The starting design is a 71-residue, three-helix minibinder set against a BRCT domain-containing protein from Blumeria. Every structure and outcome here is computed, and no measured affinity backs any of them.

Target sequence: MSVYIDNDETDKLQADGWRLLMIGVKQEGDIEQNTAKAKKFVEQAGGRVARDVSAIKGFYALFPPNKPDADHVSLFCESAGDVLEFAEEDSVVHTQQ

Starting design: QSPKEVVIEFLKEALRELLKRPNPSEELIAYFNEVIEELRSNPELELTEDEVEFARRFLRHRVERAEAELQ

Backbone model:
């Protein structure tokens, strides 16, 4: 019943200005709990969880376009800092001609 | 340092942390060991660019965090 954002929807959201991040949680403690917490913080920051990075227990998330004085990515990083090892934006431009 | 070696290093770090828990998931232990063995023994196995990039980013940030603690 869990629905992940597929590649086509990801491309459409990025074209609308949404930001794609690759997210890795800390391995200390409970990796599965850290992952669940990070995914909850994605949603609380107004983002959407995208697909997992299969073999290695990472995941992607999408965040809406930012406002000038606060951004959804910064809110996520502040909220989830205790469980994140990294959150890095994949600013890959999908060129469609 | 090959793409497979980078990913194996990440998986070994994950396994090391998992084994520090008092009751670690046997399923995860088996999974990580199986992926490591497959990477070492199967020359036809290809990693996706996402998997390699994840491992590189993870290990870089792990080192940076450890270095910051020494300051």
């Amino acid at each position: 019943m869990s629905v992940y954002i597929d590649n086509d929807e990801t491309d459409k959201l990025q074209a609308d200005g949404w930001r794609l991040l690759m997210i890795g949680v800390k391995q200390e403690g409970d990796i599965e709990q850290n992952t669940a917490k990070a995914k909850k913080f994605v949603e609380q920051a107004g983002g959407r969880v995208a697909r997992d990075v299969s073999a290695i227990k990472g995941f992607y998330a999408l965040f809406p376009p930012n406002k000038p004085d606060a951004d959804h990515v910064s809110l996520f990083c502040e909220s989830a800092g205790d469980v994140l090892e990294f959150a890095e934006e994949d600013s890959v431009v999908h060129t469609q001609q | 340092q090959s793409p497979k070696e980078v990913v194996i290093e990440f998986l070994k770090e994950a396994l090391r942390e998992l084994l520090k828990r008092p009751n670690p998931s046997e399923e995860l232990i088996a999974y990580f060991n199986e992926v490591i063995e497959e990477l070492r023994s199967n020359p036809e196995l290809e990693l996706t660019e996402d998997e390699v990039e994840f491992a590189r980013r993870f290990l870089r940030h792990r080192v940076e965090r450890a270095e910051a603690e020494l300051q």

The binder's third helix makes most of the contacts. Its F54, R57 and F58 lie against a largely nonpolar target surface that includes M22, I56 and F86, while its arginines pair with the target's E28, E85, E88 and D90. The first two helices touch the target around Q27 and K57.

The first mutant is E51->T, at a third-helix glutamate that rests against the target's I56. With this substitution, the predicted hold on the target loosens sharply, and no reliable placement emerges. Threonine is shorter and less suited to a helix, and either could be the cause.

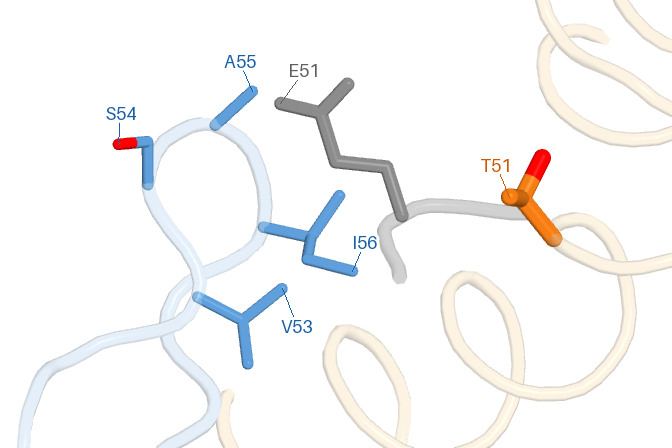
E51->T overlaid on the earlier pose near the target's V53, S54, A55 and I56, with the old side chain gray, the new one orange and target residues blue. Only one of the repeated predictions is pictured each time, with dashes for its possible hydrogen bonds; only those that persist from model to model count as bonds in the text.

F58->N replaces a ring that lies against the target's Q27, E85 and F86. Modelling suggests much poorer binding, and the binder finds no convincing position. A small polar amide probably cannot cover the surface that the ring buries.

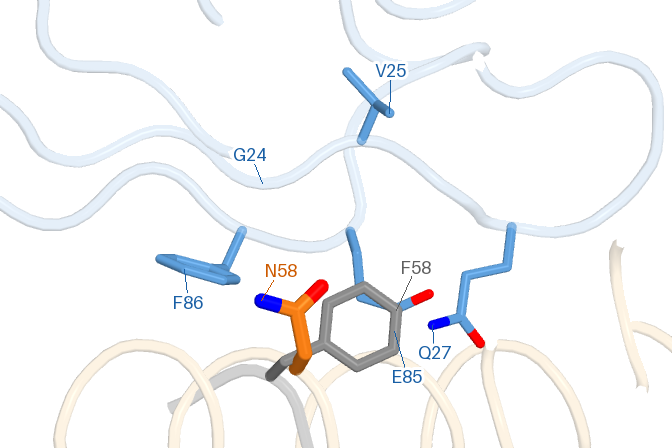
F58->N overlaid on the earlier pose, with the target's G24, V25, Q27, E85 and F86.

R57->L changes an arginine that runs along the target's M22 and F86 and forms salt bridges with E88 and D90. The computed effect is strongly unfavorable, leaving the docking uncertain. Leucine keeps some nonpolar bulk but has neither the reach nor the charge that this acidic edge seems to need.

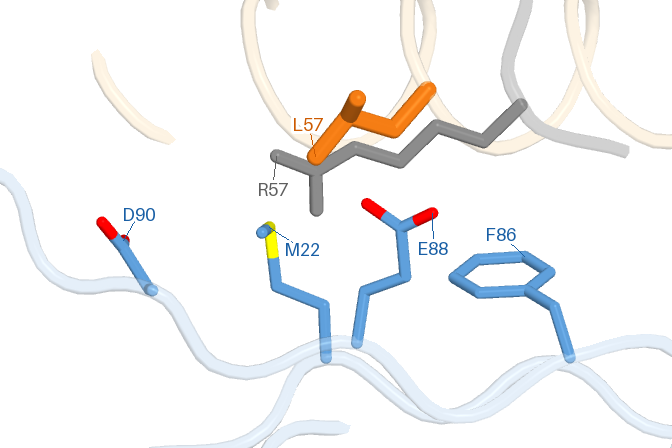
R57->L beside the target's M22, F86, E88 and D90.

E53->G removes a side chain that only grazes the target's M22. The predicted hold becomes much weaker, again without a dependable pose. So faint a contact does not explain the loss, though glycine may destabilize the third helix.

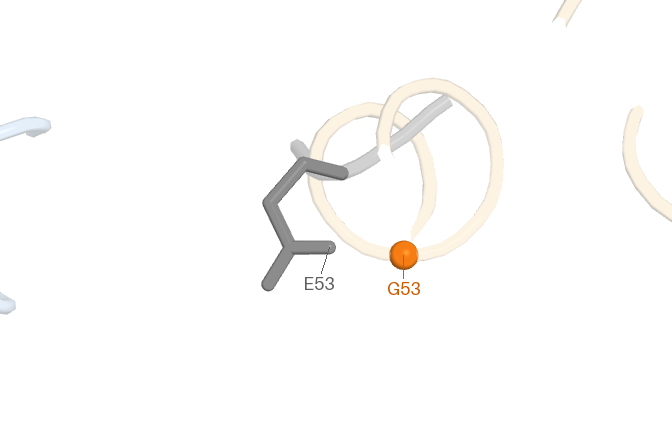
E53->G overlaid on the earlier pose, with no target residue near enough to draw.

R62->I replaces an arginine that hydrogen-bonds to the target's Q27, pairs with E28, and both touches E85 and makes a backbone hydrogen bond with it. The calculation points to better binding, and this becomes the best design so far. Isoleucine keeps only the packing against E85, and the binder shifts. Its first helix loses contacts through F10 and E17, while its S25 and E27 gain hydrogen bonds to the target's E28 and G29 backbone, respectively. The benefit may lie in this new seating.

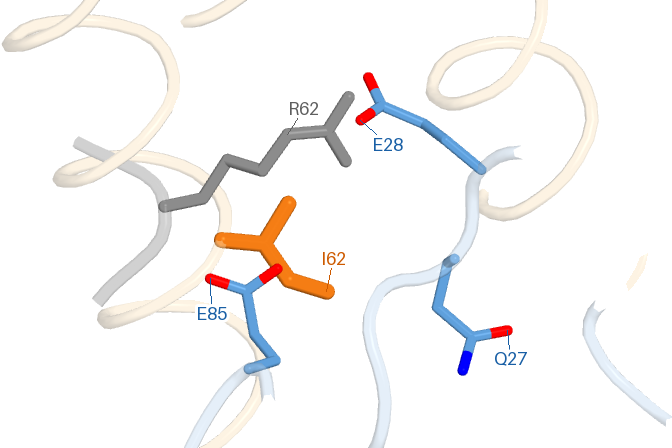
R62->I with the target's Q27, E28 and E85.

S25->H alters the loop serine that now hydrogen-bonds to the target's E28. The predicted effect is unfavorable. Histidine keeps the bond and adds packing, but the binder's D50 loses its hydrogen bond to the target's Y60. The larger ring may nudge the binder out of position, though the local contacts show no defect.

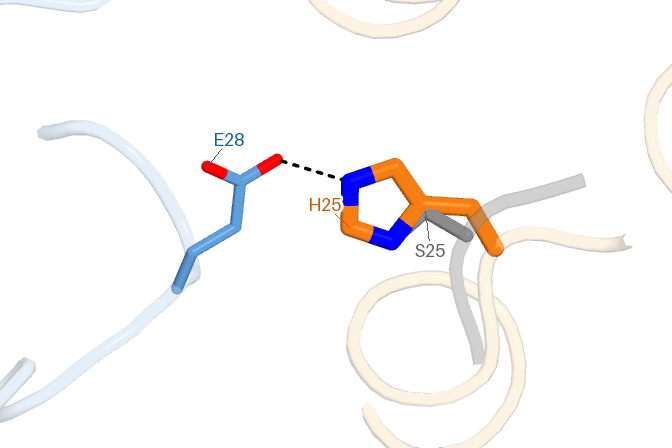
S25->H next to the target's E28.

E27->K reverses the charge of a second-helix residue that sits against the target's E28, despite their like charges, and hydrogen-bonds to the G29 backbone. The modelled hold loosens greatly. Lysine still touches E28, but the G29 bond goes, as does the bond from the binder's S25. These hydrogen bonds apparently matter more than matching charges.

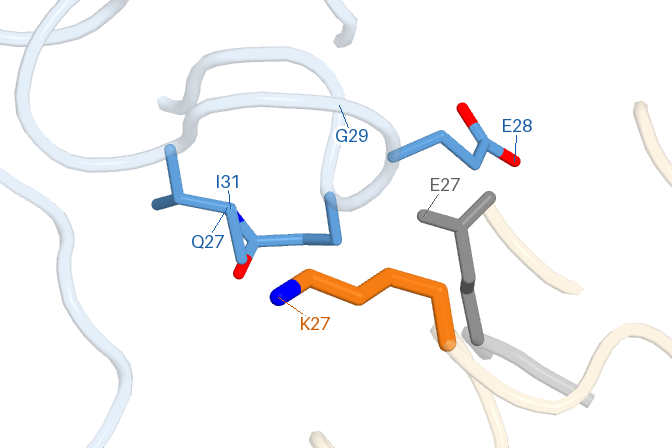
E27->K with the target's Q27, E28, G29 and I31.

F54->Y adds a hydroxyl to a ring surrounded by the target's M22, I23, V53, I56, G58, F59, Y60 and F86. Modelling indicates far poorer binding than for the best design so far. Tyrosine hydrogen-bonds to the target's K57 backbone but leaves I23, F59 and Y60, and the binder's E34 loses its salt bridge to K57. The pocket probably cannot take the hydroxyl without displacing the ring.

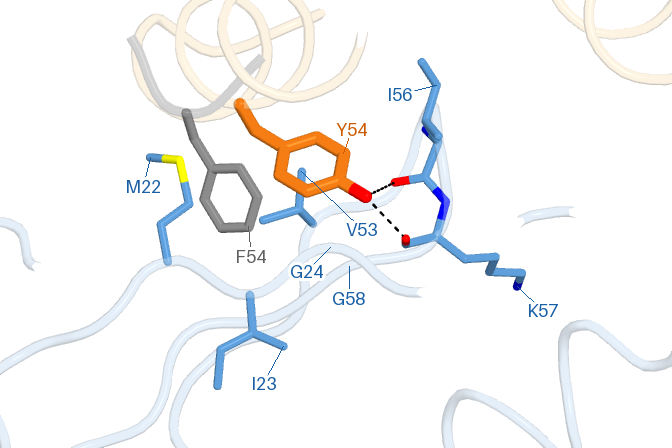
F54->Y among the target's M22, I23, G24, V53, I56, K57 and G58.

L45->V shortens a loop residue that leans on the target's A55. The computed effect is about neutral, and the substitution is not kept. Valine scarcely reaches A55, so this peripheral contact seems to contribute little.

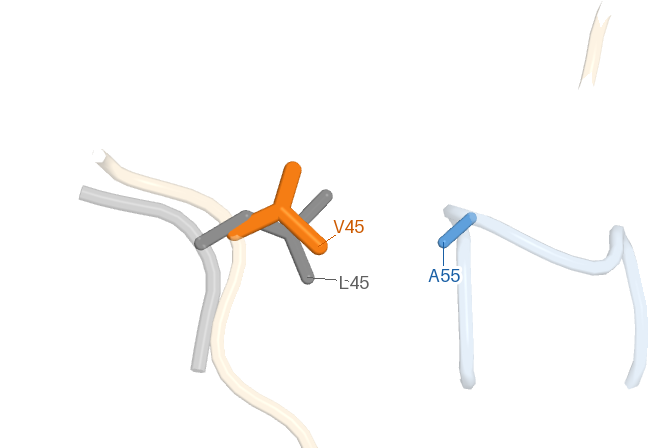
L45->V beside the target's A55.

E53->R changes a glutamate that has no lasting target contact in the current pose. The predicted hold slackens markedly. Arginine forms a salt bridge with the target's D90, but the binder's S25 loses its bond to the target's E28, and its V35 leaves the target's I56. Since glycine also fares badly here, the glutamate may support the binder's own helix or its seating, which the contacts cannot confirm.

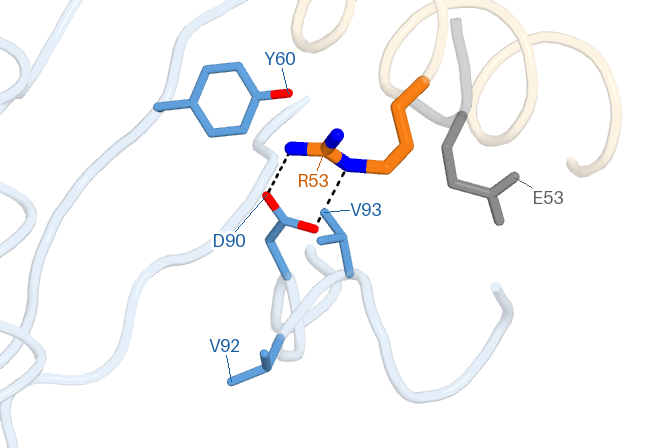
E53->R with the target's Y60, D90, V92 and V93.

Y31->F removes the hydroxyl from a second-helix tyrosine that lies against the target's Q27 and K57 and hydrogen-bonds to the I56 backbone. The model suggests poorer binding. The ring keeps both packing contacts, but the hydrogen bond is gone and the binder's F58 loses touch with I56. The hydroxyl likely helps fix this side of the interface.

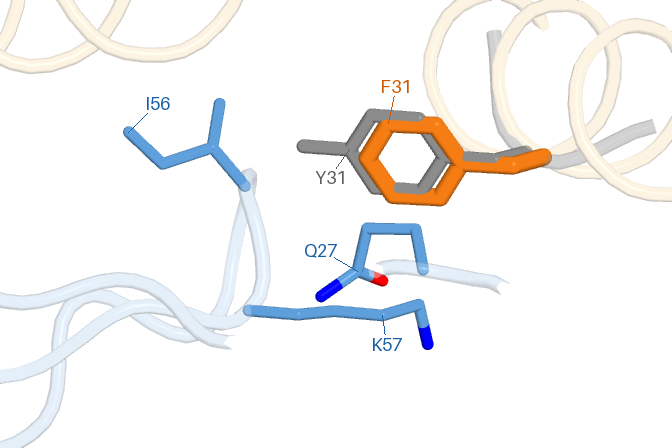
Y31->F with the target's Q27, I56 and K57.

E27->V returns to the glutamate that touches the target's E28 and bonds to the G29 backbone. The effect on predicted binding is unfavorable. Valine only brushes the target's Q27 and E28, and the binder's S25 and L28 lose their contacts there. As with lysine, losing the hydrogen bonds to this target loop is a plausible cause.

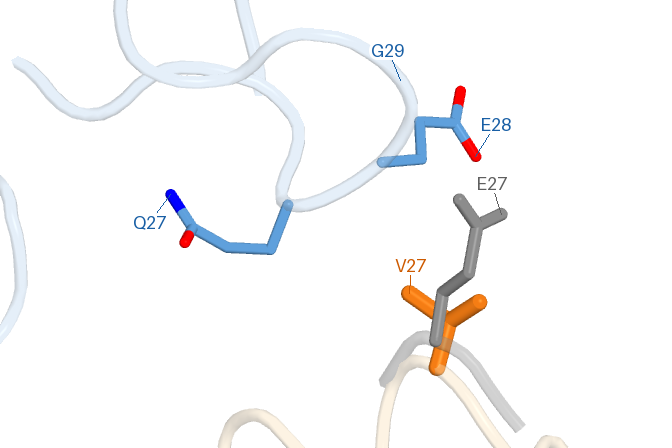
E27->V near the target's Q27, E28 and G29.

H61->N replaces a histidine that rests on the target's F86 and hydrogen-bonds to E88. The expected hold is far weaker, and the complex has no trustworthy arrangement. Asparagine can also form hydrogen bonds, so the ring's reach and flat face may be what is missing.

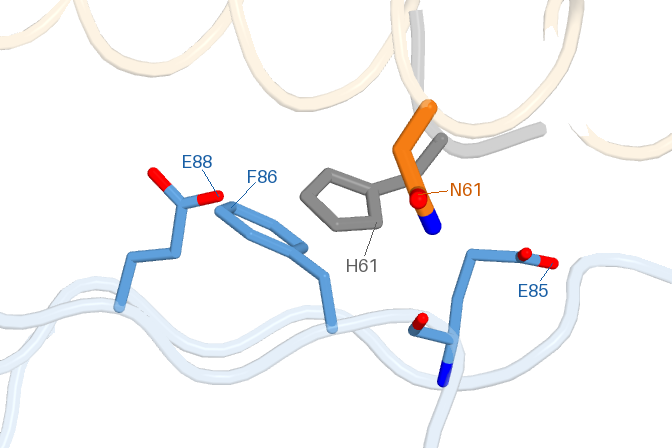
H61->N overlaid on the earlier pose, with the target's E85, F86 and E88.

Y31->D swaps out the tyrosine that contacts the target's Q27, K57 and I56 backbone. The prediction is for much poorer binding. Aspartate makes only glancing contact with the target's Q27 and I31, and contacts from the binder's S25, L28 and V35 drop away. The loss exceeds that with phenylalanine, which suggests that the ring contributes as well as the hydroxyl.

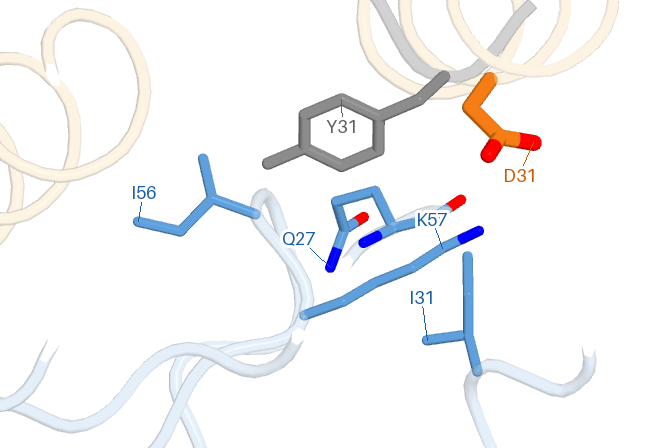
Y31->D with the target's Q27, I31, I56 and K57.

E17->R reverses a first-helix charge that has had no persistent target contact since the binder shifted. The computed effect is favorable, and the mutant, now carrying R62->I + E17->R, becomes the best design so far. Arginine makes no persistent contact either, and the binder's D50 and R65 each lose one, so contacts do not explain the gain. Longer-range attraction to the acidic target is one possibility.

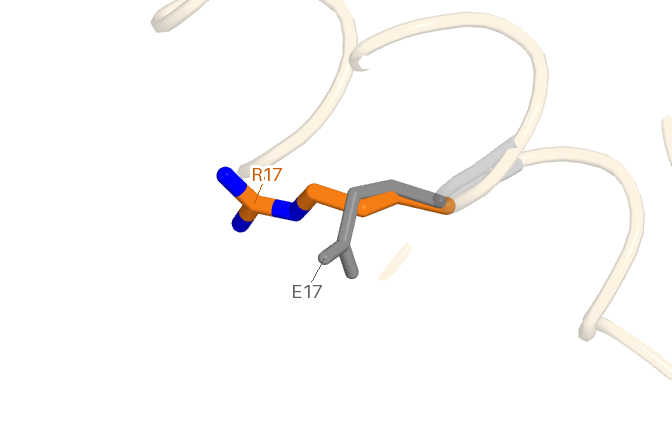
E17->R, with no target residue near enough to draw.

A55->G removes a third-helix methyl group that touches the target's I56. The predicted hold loosens considerably. Glycine makes no lasting contact and the binder moves, bringing its F10 and A14 back to the target while its E27 loses the G29 backbone bond. The methyl probably both fills a small space and steadies the helix.

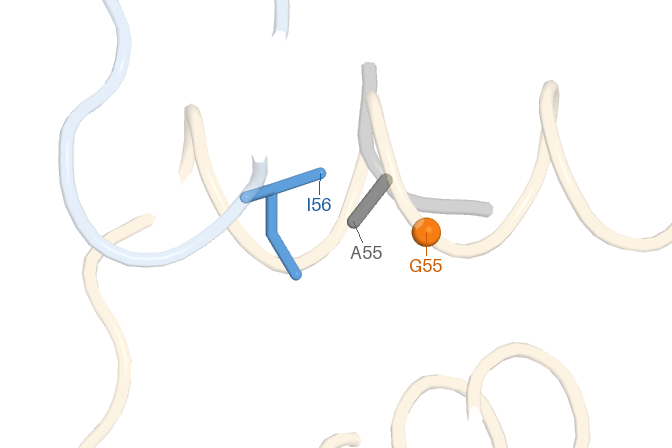
A55->G beside the target's I56.

L28->Y enlarges a second-helix leucine that sits against the target's Q27 and E28. Modelling suggests far poorer binding, with no credible docked position. The bulky ring may crowd the target loop or the binder's own helices.

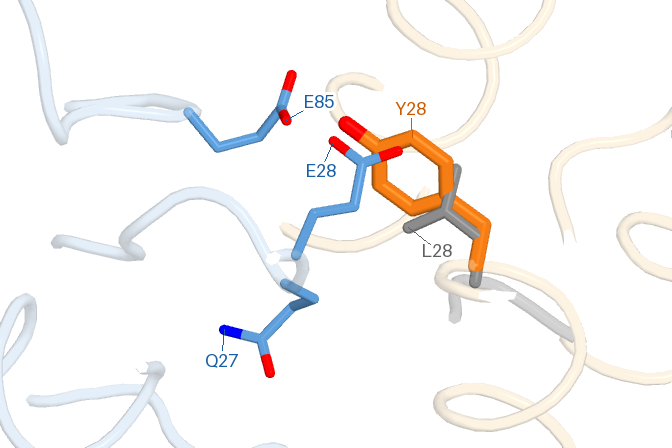
L28->Y overlaid on the earlier pose, with the target's Q27, E28 and E85.

L59->F enlarges a third-helix leucine that has no consistent contact with the target. The predicted effect is favorable, and the substitution is kept. Phenylalanine reaches the target's I56, although the binder's V35 loses contact with the target's A55. The ring likely completes the nonpolar cover around I56.

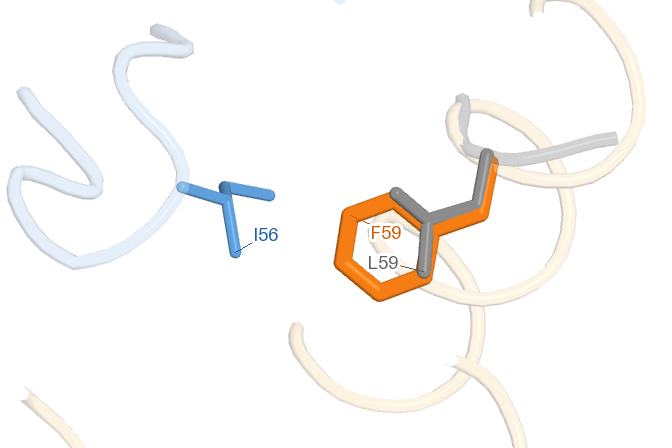
L59->F beside the target's I56.

The best design overall carries R62->I + E17->R + L59->F. It is predicted to bind far better than the starting design, and its interface is modelled with confidence.

Final design: QSPKEVVIEFLKEALRRLLKRPNPSEELIAYFNEVIEELRSNPELELTEDEVEFARRFFRHIVERAEAELQ

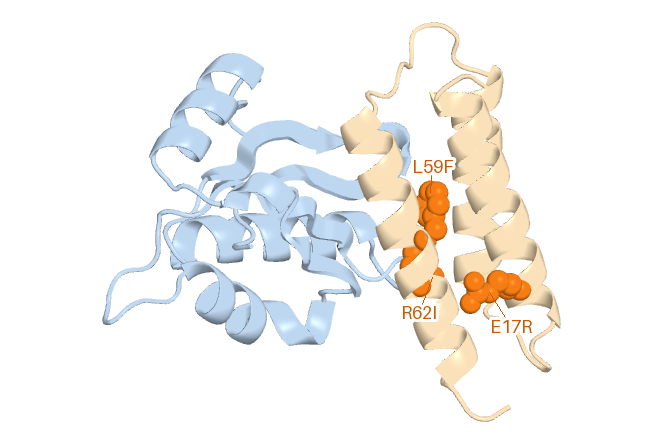
The final complex, with the target pale blue, the binder pale orange and the side chains that differ from the start as orange spheres.

The predictions favor a binder with a closely fitted nonpolar center on its third helix. They call for phenylalanine at binder position 54, in the pocket lined by the target's M22, V53, I56 and F86, and another at 58, spanning the target's Q27, I56 and F86. The binder's A55 and F59 add cover over the target's I56, while its Y31 supplies both a ring and a hydrogen bond to that residue's backbone.

At the rim, the models favor the binder's R57 reaching the target's E88, H61 against the target's F86, and isoleucine at 62 against the target's E85. The binder's S25, E27 and L28 suit the target's Q27 to G29 loop, offering two hydrogen bonds and modest nonpolar bulk. Its E51, which ends up paired with the target's R51, is worth keeping, as is its E53. Arginine is preferred at binder position 17, and position 45 tolerates valine.

The predictions argue against glycine in the third helix, a hydroxyl on the ring at binder position 54, smaller side chains at 31, 57, 58 or 61, and larger rings at 25 or 28. They also discourage adding positive charge simply because a target acid is close, since it fares badly at binder positions 27 and 53, even where a new salt bridge forms.